The target is a Trm112p-like protein from Roseimaritima.

Target sequence: MIDQELLALIRCPITNQPLKQASDDLVSRCNQGVTAGTLQDRGQRAVTEPIEQLLVTEDQQWGYPVRSEIPTLIPDWAIELAAMPAE

Starting nanobody, numbered sequentially: QVQLQESGGGLVQAGGSLRLSCAASGSISSDSIMGWYRQAPGKQREFVAISILSVLYPAGSVKGRFTISRDNAKNTVYLQMNSLEPEDTAVYYCNVLADRREYWGQGTQVTVSA

The predicted pose of the binder on its target:
């Protein structure tokens, strides 16, 4: 689980929006795409590793996986959440 | 492609200080993520400090004692460790996320004697 103090200090590198923890439902939806091979990052590479924690912008446009307890705040690794199919 | 060289570990008495360095060889962008982790014998690797997007953040367990800094011109991250305690004894690892990959250093031993 990401440290809440760190979460308050970081911002989306694309939009400069604050970030928050994604809901379990959103993480599950992303992982369905990981399993299906259909979830892509902004750099147009398939996301192949399961997501345990995801940080999202307030408008839920961009998501950033947390890996090794740190957020992967690299623009090309961002997941475009608005492009995901609705439930 | 990216190789990491840690240095600065060693043996120190409690209350002492050490400064770790991790130099990344090769080309990495200034928006790469660099950080420090540690693993004590019989324990899981734990997060120590991270440099993300100009944010320099020590973990709560070492806040006030450890300071992370970064020199982008040299692709080097530093960990200044003050007021060391025997509980800080561990192998310290540099971690870099760059070029769509995660890189780990070989680790440097820090031993804090009572």
């Amino acid at each position: 689980m990401i440290d809440q103090e760190l979460l308050a200090l970081i911002r989306c590198p694309i939009t400069n929006q604050p970030l928050k923890q994604a809901s379990d439902d959103l993480v599950s939806r992303c992982n369905q795409g990981v399993t299906a091979g259909t979830l892509q990052d902004r750099g147009q590479r398939a996301v192949t590793e399961p997501i345990e924690q995801l940080l999202v912008t307030e408008d839920q446009q961009w998501g950033y996986p947390v890996r090794s307890e740190i957020p992967t705040l690299i623009p090309d690794w961002a997941i475009e959440l608005a492009a995901m199919p609705a439930e | 492609q990216v190789q990491l060289q840690e240095s600065g570990g060693g043996l120190v008495q409690a209350g002492g200080s050490l400064r770790l360095s991790c130099a990344a060889s090769g080309s990495i962008s200034s928006d790469s993520i660099m950080g420090w982790y540690r693993q004590a014998p019989g324990k899981q690797r734990e997060f120590v400090a991270i440099s993300i997007l100009s944010v320099l953040y020590p973990a709560g367990s070492v806040k006030g004692r450890f300071t992370i800094s970064r020199d982008n011109a040299k692709n080097t991250v530093y960990l200044q460790m003050n007021s060391l305690e025997p509980e800080d004894t561990a192998v310290y690892y540099c971690n870099v996320l760059a070029d769509r990959r995660e890189y780990w250093g070989q680790g440097t031993q820090v031993t804090v004697s009572a």

All structures and binding outcomes here are computed predictions that would need confirming by experiment.

Q: The binder's Tyr57, in CDR2, hydrogen-bonds to target Asp3 and rests against Asp3, Glu5 and Leu6. What's the verdict on tyrosine 57 to leucine?

A: Unfavourable, with weaker predicted binding, so the starting nanobody remains the working design. No reliable pose emerges, but leucine may cover this surface less well than a flat aromatic ring.

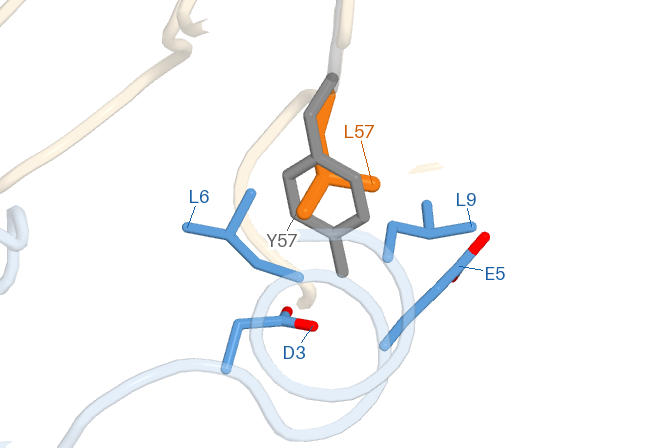
Tyrosine 57 (gray) to leucine (orange), with target Asp3, Glu5, Leu6 and Leu9 (blue). The close-ups each come from a single predicted structure, whose polar contacts are dashed; only those that persist from model to model count as bonds in the text.

Q: The binder's Leu97, in CDR3, touches target Thr72 and Trp77, while its Tyr57 meets target Asp3, Glu5 and Leu6. What is the expected affinity change for tyrosine 57 to phenylalanine plus leucine 97 to isoleucine?

A: A decrease, and both are dropped. Without a dependable pose, neither the missing hydroxyl nor the altered branching can be singled out.

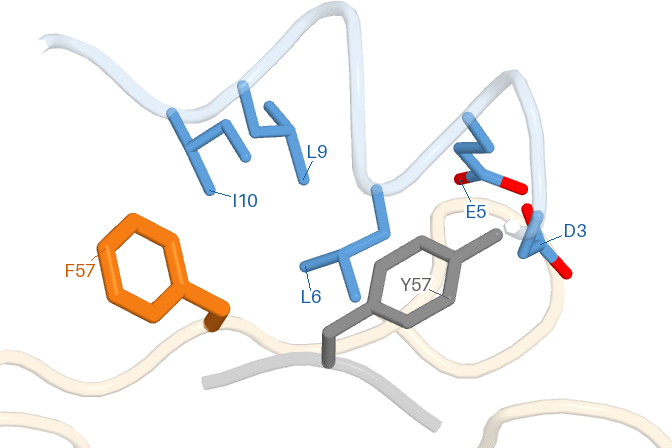
Tyrosine 57 to phenylalanine, with target Asp3, Glu5, Leu6, Leu9 and Ile10.

Q: The binder's Ile33, in CDR1, lies against target Thr72, Leu73 and Ile74. Is isoleucine 33 to tyrosine affinity-enhancing, affinity-reducing or affinity-neutral?

A: Affinity-reducing, by prediction, so isoleucine stays. The new contacts are uncertain, though the ring may be too bulky here.

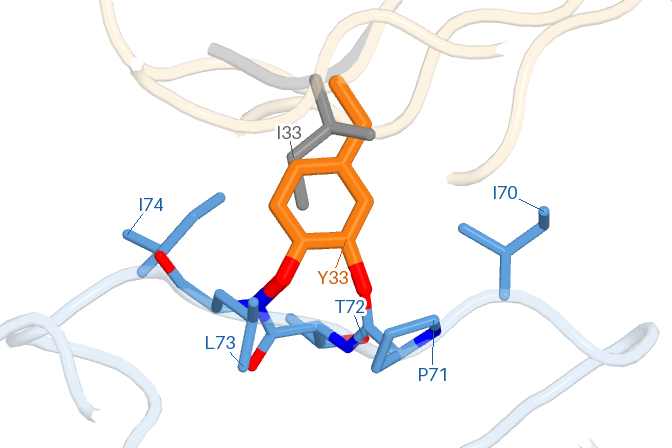
Isoleucine 33 to tyrosine, with target Ile70 through Ile74.

Q: The binder's Leu53, in CDR2, contacts target Pro13 and Leu73. Would leucine 53 to phenylalanine disrupt binding?

A: No, modelled binding looks undisturbed, and the working design stands. Phenylalanine meets the same two residues, suggesting that either hydrophobic side chain suits this patch.

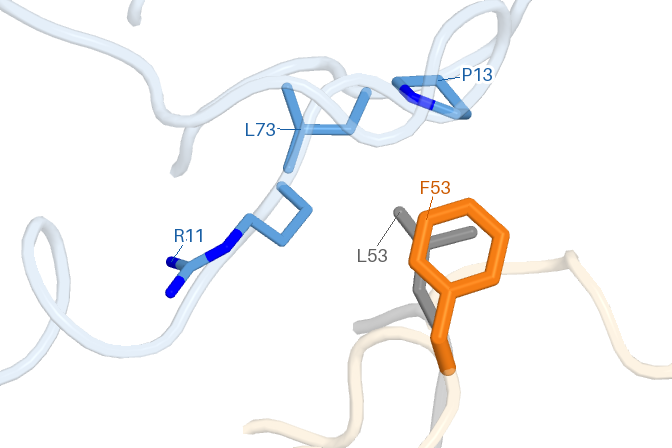
Leucine 53 to phenylalanine, with target Arg11, Pro13 and Leu73.

Q: The binder's Ile50, in CDR2, sits against target Ile70. Does isoleucine 50 to valine weaken or strengthen the grip?

A: It strengthens the predicted grip and joins the working design. Valine still touches Ile70, while binder Ile33 loses contact with target Leu73. A smaller side chain may fit more easily, but the contacts don't explain the gain.

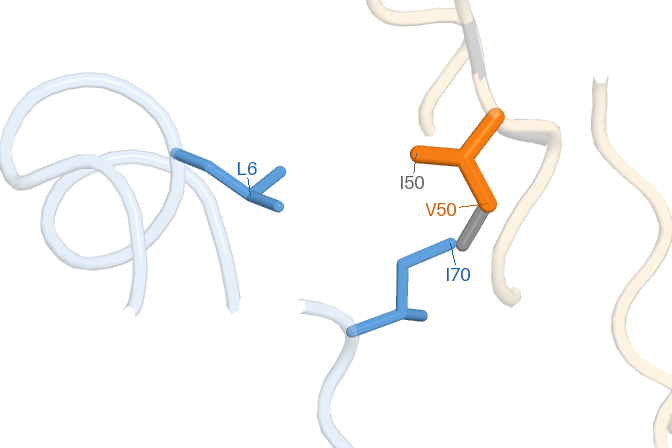
Isoleucine 50 to valine, with target Leu6 and Ile70.

Q: The binder's Tyr57 now touches target Leu9 as well as Asp3, Glu5 and Leu6. What's the verdict on tyrosine 57 to arginine?

A: Very unfavourable, with much weaker predicted binding, so tyrosine stays. No trustworthy pose is found. Despite the nearby acidic residues, a flexible, charged chain probably substitutes poorly for a ring lying on two leucines.

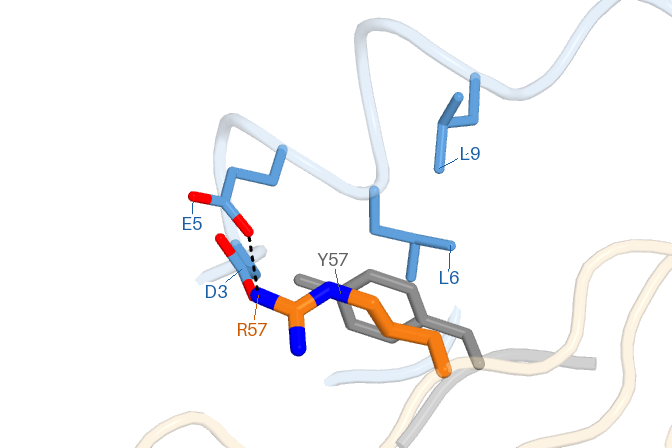
Tyrosine 57 to arginine, with target Asp3, Glu5, Leu6 and Leu9.

Q: The binder's Asp99, in CDR3, only grazes target Trp77. What is the expected affinity change for aspartate 99 to phenylalanine?

A: None to speak of, and the mutation is left out. The ring finds no lasting partner, which may explain why. Binder Glu102 gains a salt bridge to target Arg67, without evident benefit.

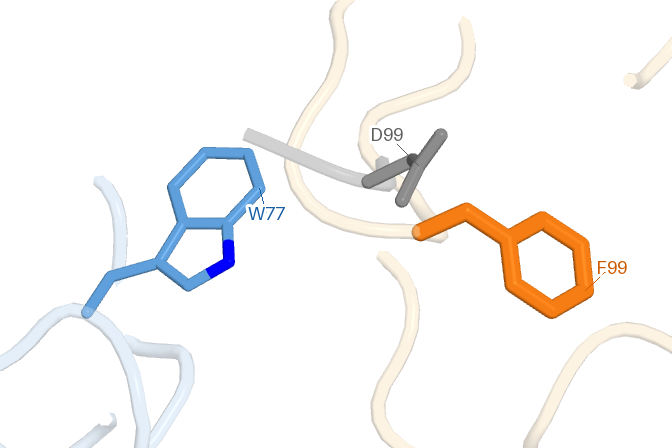
Aspartate 99 to phenylalanine, with target Trp77.

Q: The binder's Ala98 and Arg101, in CDR3, each brush target Trp77. How would you categorise alanine 98 to leucine plus arginine 101 to glycine?

A: Affinity-neutral, as modelled, and neither is kept. Both still skim Trp77, and the leucine also brushes target Ile74, so these positions seem peripheral. Binder Glu102 pairs with target Arg67, perhaps offset by binder Asp99 nearing the like-charged target Asp76.

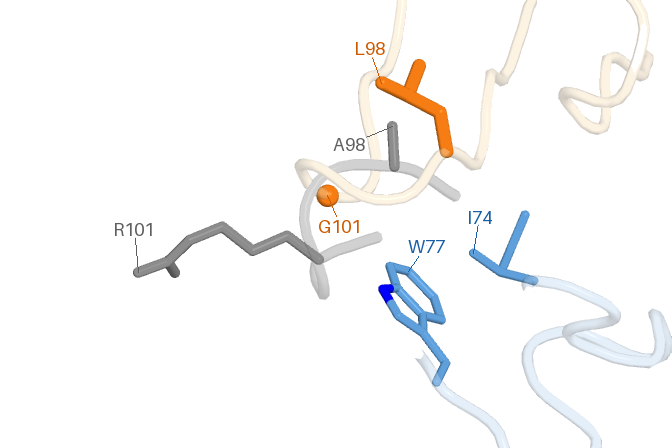
Alanine 98 to leucine and arginine 101 to glycine, with target Ile74 and Trp77.

Q: The binder's Asp31, in CDR1, lightly touches target Ile74 and Pro75. Would aspartate 31 to isoleucine disrupt binding?

A: Yes, predicted binding weakens, so aspartate stays. Isoleucine makes no stable contact, and the binder shifts. Its Ser32 meets target Ile74, but its Tyr57 loses target Asp3 and Glu5, hydrogen bond included. The cost may come from this repositioning.

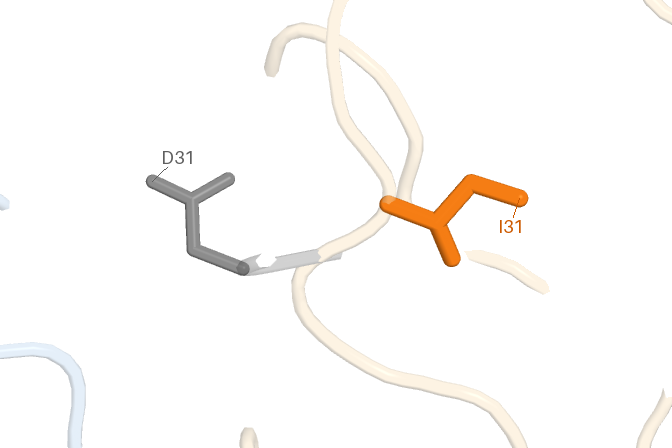
Aspartate 31 to isoleucine, with the old binder overlaid on the new pose and no target residue near enough to draw.

Q: The binder's Val55, in CDR2, contacts target Leu9, and its Asp99 grazes target Trp77. Do valine 55 to isoleucine and aspartate 99 to asparagine together weaken or strengthen the grip?

A: They strengthen the computed grip, and both enter the working design. Isoleucine reaches target Ile10 as well as Leu9, while asparagine still only skims Trp77. Extra hydrophobic contact may help, as may removing a negative charge near target Asp76, but this trial cannot separate them.

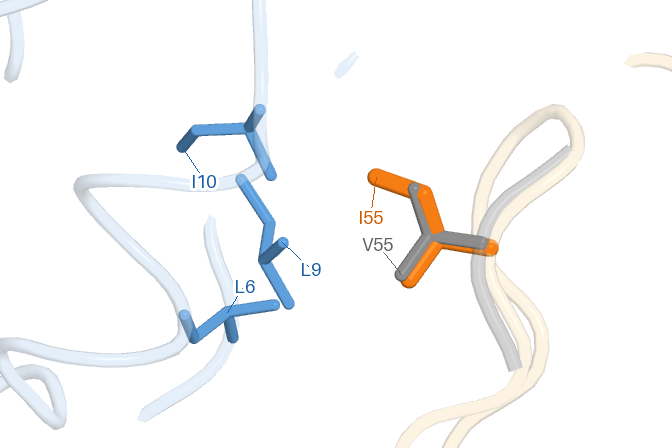
Valine 55 to isoleucine, with target Leu6, Leu9 and Ile10.

Q: The binder's Arg100, in CDR3, forms a salt bridge with target Asp41 and lies against Trp77 and the like-charged Arg45. Binder Ile55 touches target Leu9 and Ile10. What's the verdict on isoleucine 55 to valine plus arginine 100 to alanine?

A: Strongly unfavourable, with far weaker predicted binding, and both are discarded. Valine keeps only Leu9, and alanine only Trp77. Losing the salt bridge and shrinking the contact at both positions could each contribute.

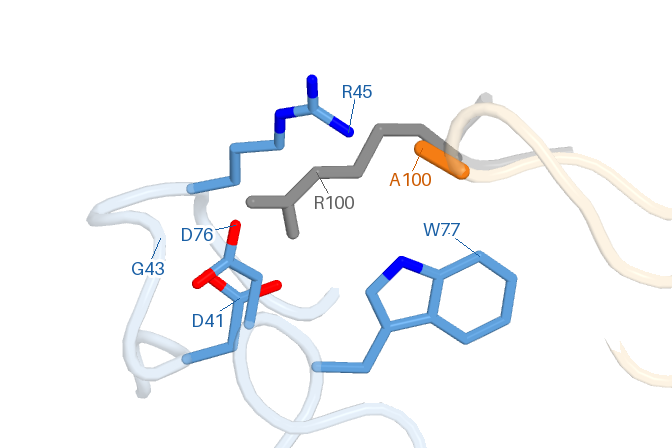
Arginine 100 to alanine, with target Asp41, Gly43, Arg45, Asp76 and Trp77.

Q: The binder's Ala98 brushes target Trp77, and its Arg100 pairs with target Asp41. What is the expected affinity change for alanine 98 to leucine plus arginine 100 to glutamine?

A: A decrease, so the working design stands. Leucine remains marginal, while glutamine touches Trp77 and hydrogen-bonds to its backbone and to Asp41. Binder Asp31 trades target Pro75 for Ile74. Neutral hydrogen bonds may not replace the salt bridge, although neither mutation is tested alone.

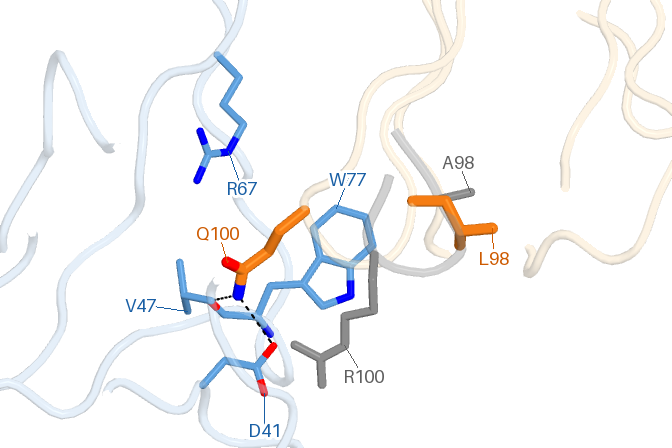
Arginine 100 to glutamine and alanine 98 to leucine, with the old binder overlaid on the new pose, beside target Asp41, Val47, Arg67 and Trp77.

Q: The binder's Tyr57 still hydrogen-bonds to target Asp3 and covers Asp3, Glu5, Leu6 and Leu9. Would tyrosine 57 to phenylalanine alone disrupt binding?

A: No, predicted binding is about the same, and tyrosine is retained. Phenylalanine covers the same residues, suggesting the ring matters more than the hydroxyl. Binder Phe47 gains target Glu69, while binder Arg100 loses target Trp77. This casts suspicion on leucine 97 to isoleucine in the earlier pair, though the working design has since changed.

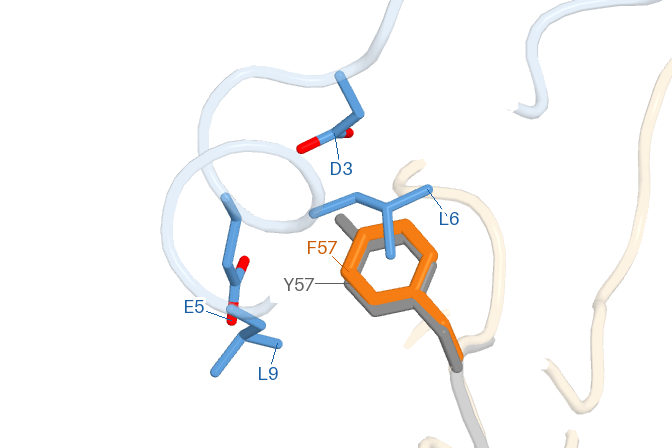
Tyrosine 57 to phenylalanine, with target Asp3, Glu5, Leu6 and Leu9.

Q: The binder's Leu53 rests on target Pro13 and Leu73. Does leucine 53 to arginine weaken or strengthen the grip?

A: It greatly weakens the modelled grip and is rejected. Arginine keeps Pro13 but loses Leu73, and binder Asp31 loses target Pro75. A charge probably sits badly on this nonpolar patch, which accepts both leucine and phenylalanine.

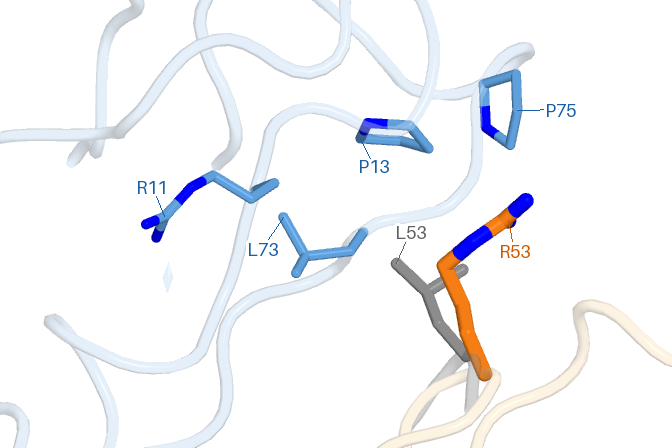
Leucine 53 to arginine, with target Arg11, Pro13, Leu73 and Pro75.

Q: The binder's Leu97 now leans only on target Trp77. What's the verdict on leucine 97 to methionine?

A: Favourable: predicted binding improves, and the working design takes it. Methionine keeps Trp77 and adds target Arg67, although binder Asp31 loses target Pro75. The longer, unbranched chain plausibly reaches surface that branched ones miss.

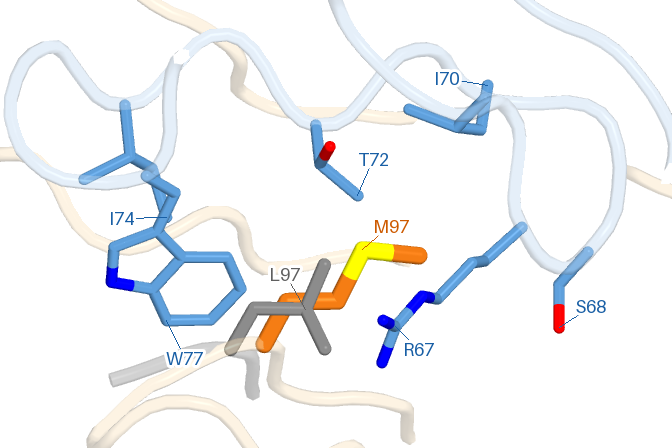
Leucine 97 to methionine, with target Arg67, Ser68, Ile70, Thr72, Ile74 and Trp77.

Q: The binder's Ile52, in CDR2, contacts target Pro71 and Leu73, and its Glu102, in CDR3, hydrogen-bonds to target Ser68. What is the expected affinity change for isoleucine 52 to methionine plus glutamate 102 to aspartate?

A: A decrease, and neither is kept. Methionine adds target Leu6 and Ile70, but binder Ile55 loses target Leu9, and the shorter aspartate holds no consistent contact. Either crowding in CDR2 or the lost hydrogen bond could be responsible.

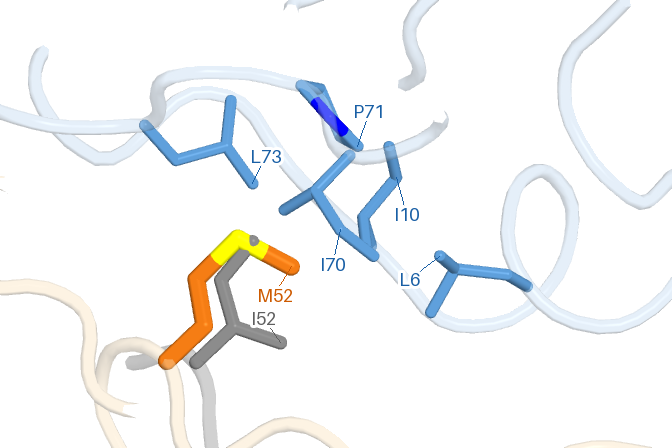
Isoleucine 52 to methionine, with target Leu6, Ile10, Ile70, Pro71 and Leu73.

The best design carries isoleucine 50 to valine, valine 55 to isoleucine, leucine 97 to methionine and aspartate 99 to asparagine. It is predicted to bind far better than the start, with a confidently modelled interface.

Final sequence: QVQLQESGGGLVQAGGSLRLSCAASGSISSDSIMGWYRQAPGKQREFVAVSILSILYPAGSVKGRFTISRDNAKNTVYLQMNSLEPEDTAVYYCNVMANRREYWGQGTQVTVSA

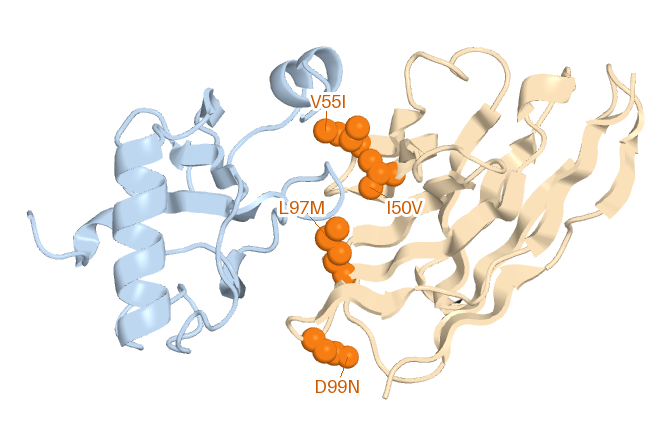
The final complex, with the target pale blue, the binder pale orange and the mutated side chains as orange spheres.

Against this target, the predictions favour a largely hydrophobic binding face. Binder Ile33, Phe47, Val50 and Ile52 cover target Ile70 through Ile74, with valine preferred to isoleucine at 50. Binder position 53 suits leucine or phenylalanine against target Pro13 and Leu73, and position 57 an aromatic ring over target Leu6 and Leu9. Binder Ile55, favoured together with Asn99, extends the contact to target Ile10, while binder Met97 spans target Arg67 and Trp77.

Around that face, the favoured design keeps salt bridges from binder Arg100 to target Asp41 and from binder Lys63 to target Glu5, the latter untested, plus hydrogen bonds from binder Tyr37 and Glu102 to target Ser68. In the binder, the predictions argue most strongly against arginine at 53 or 57, and also against leucine at 57, tyrosine at 33 and isoleucine at 31. On the evidence of paired mutations only, they discourage replacing Arg100 or changing Ile52 and Glu102 together.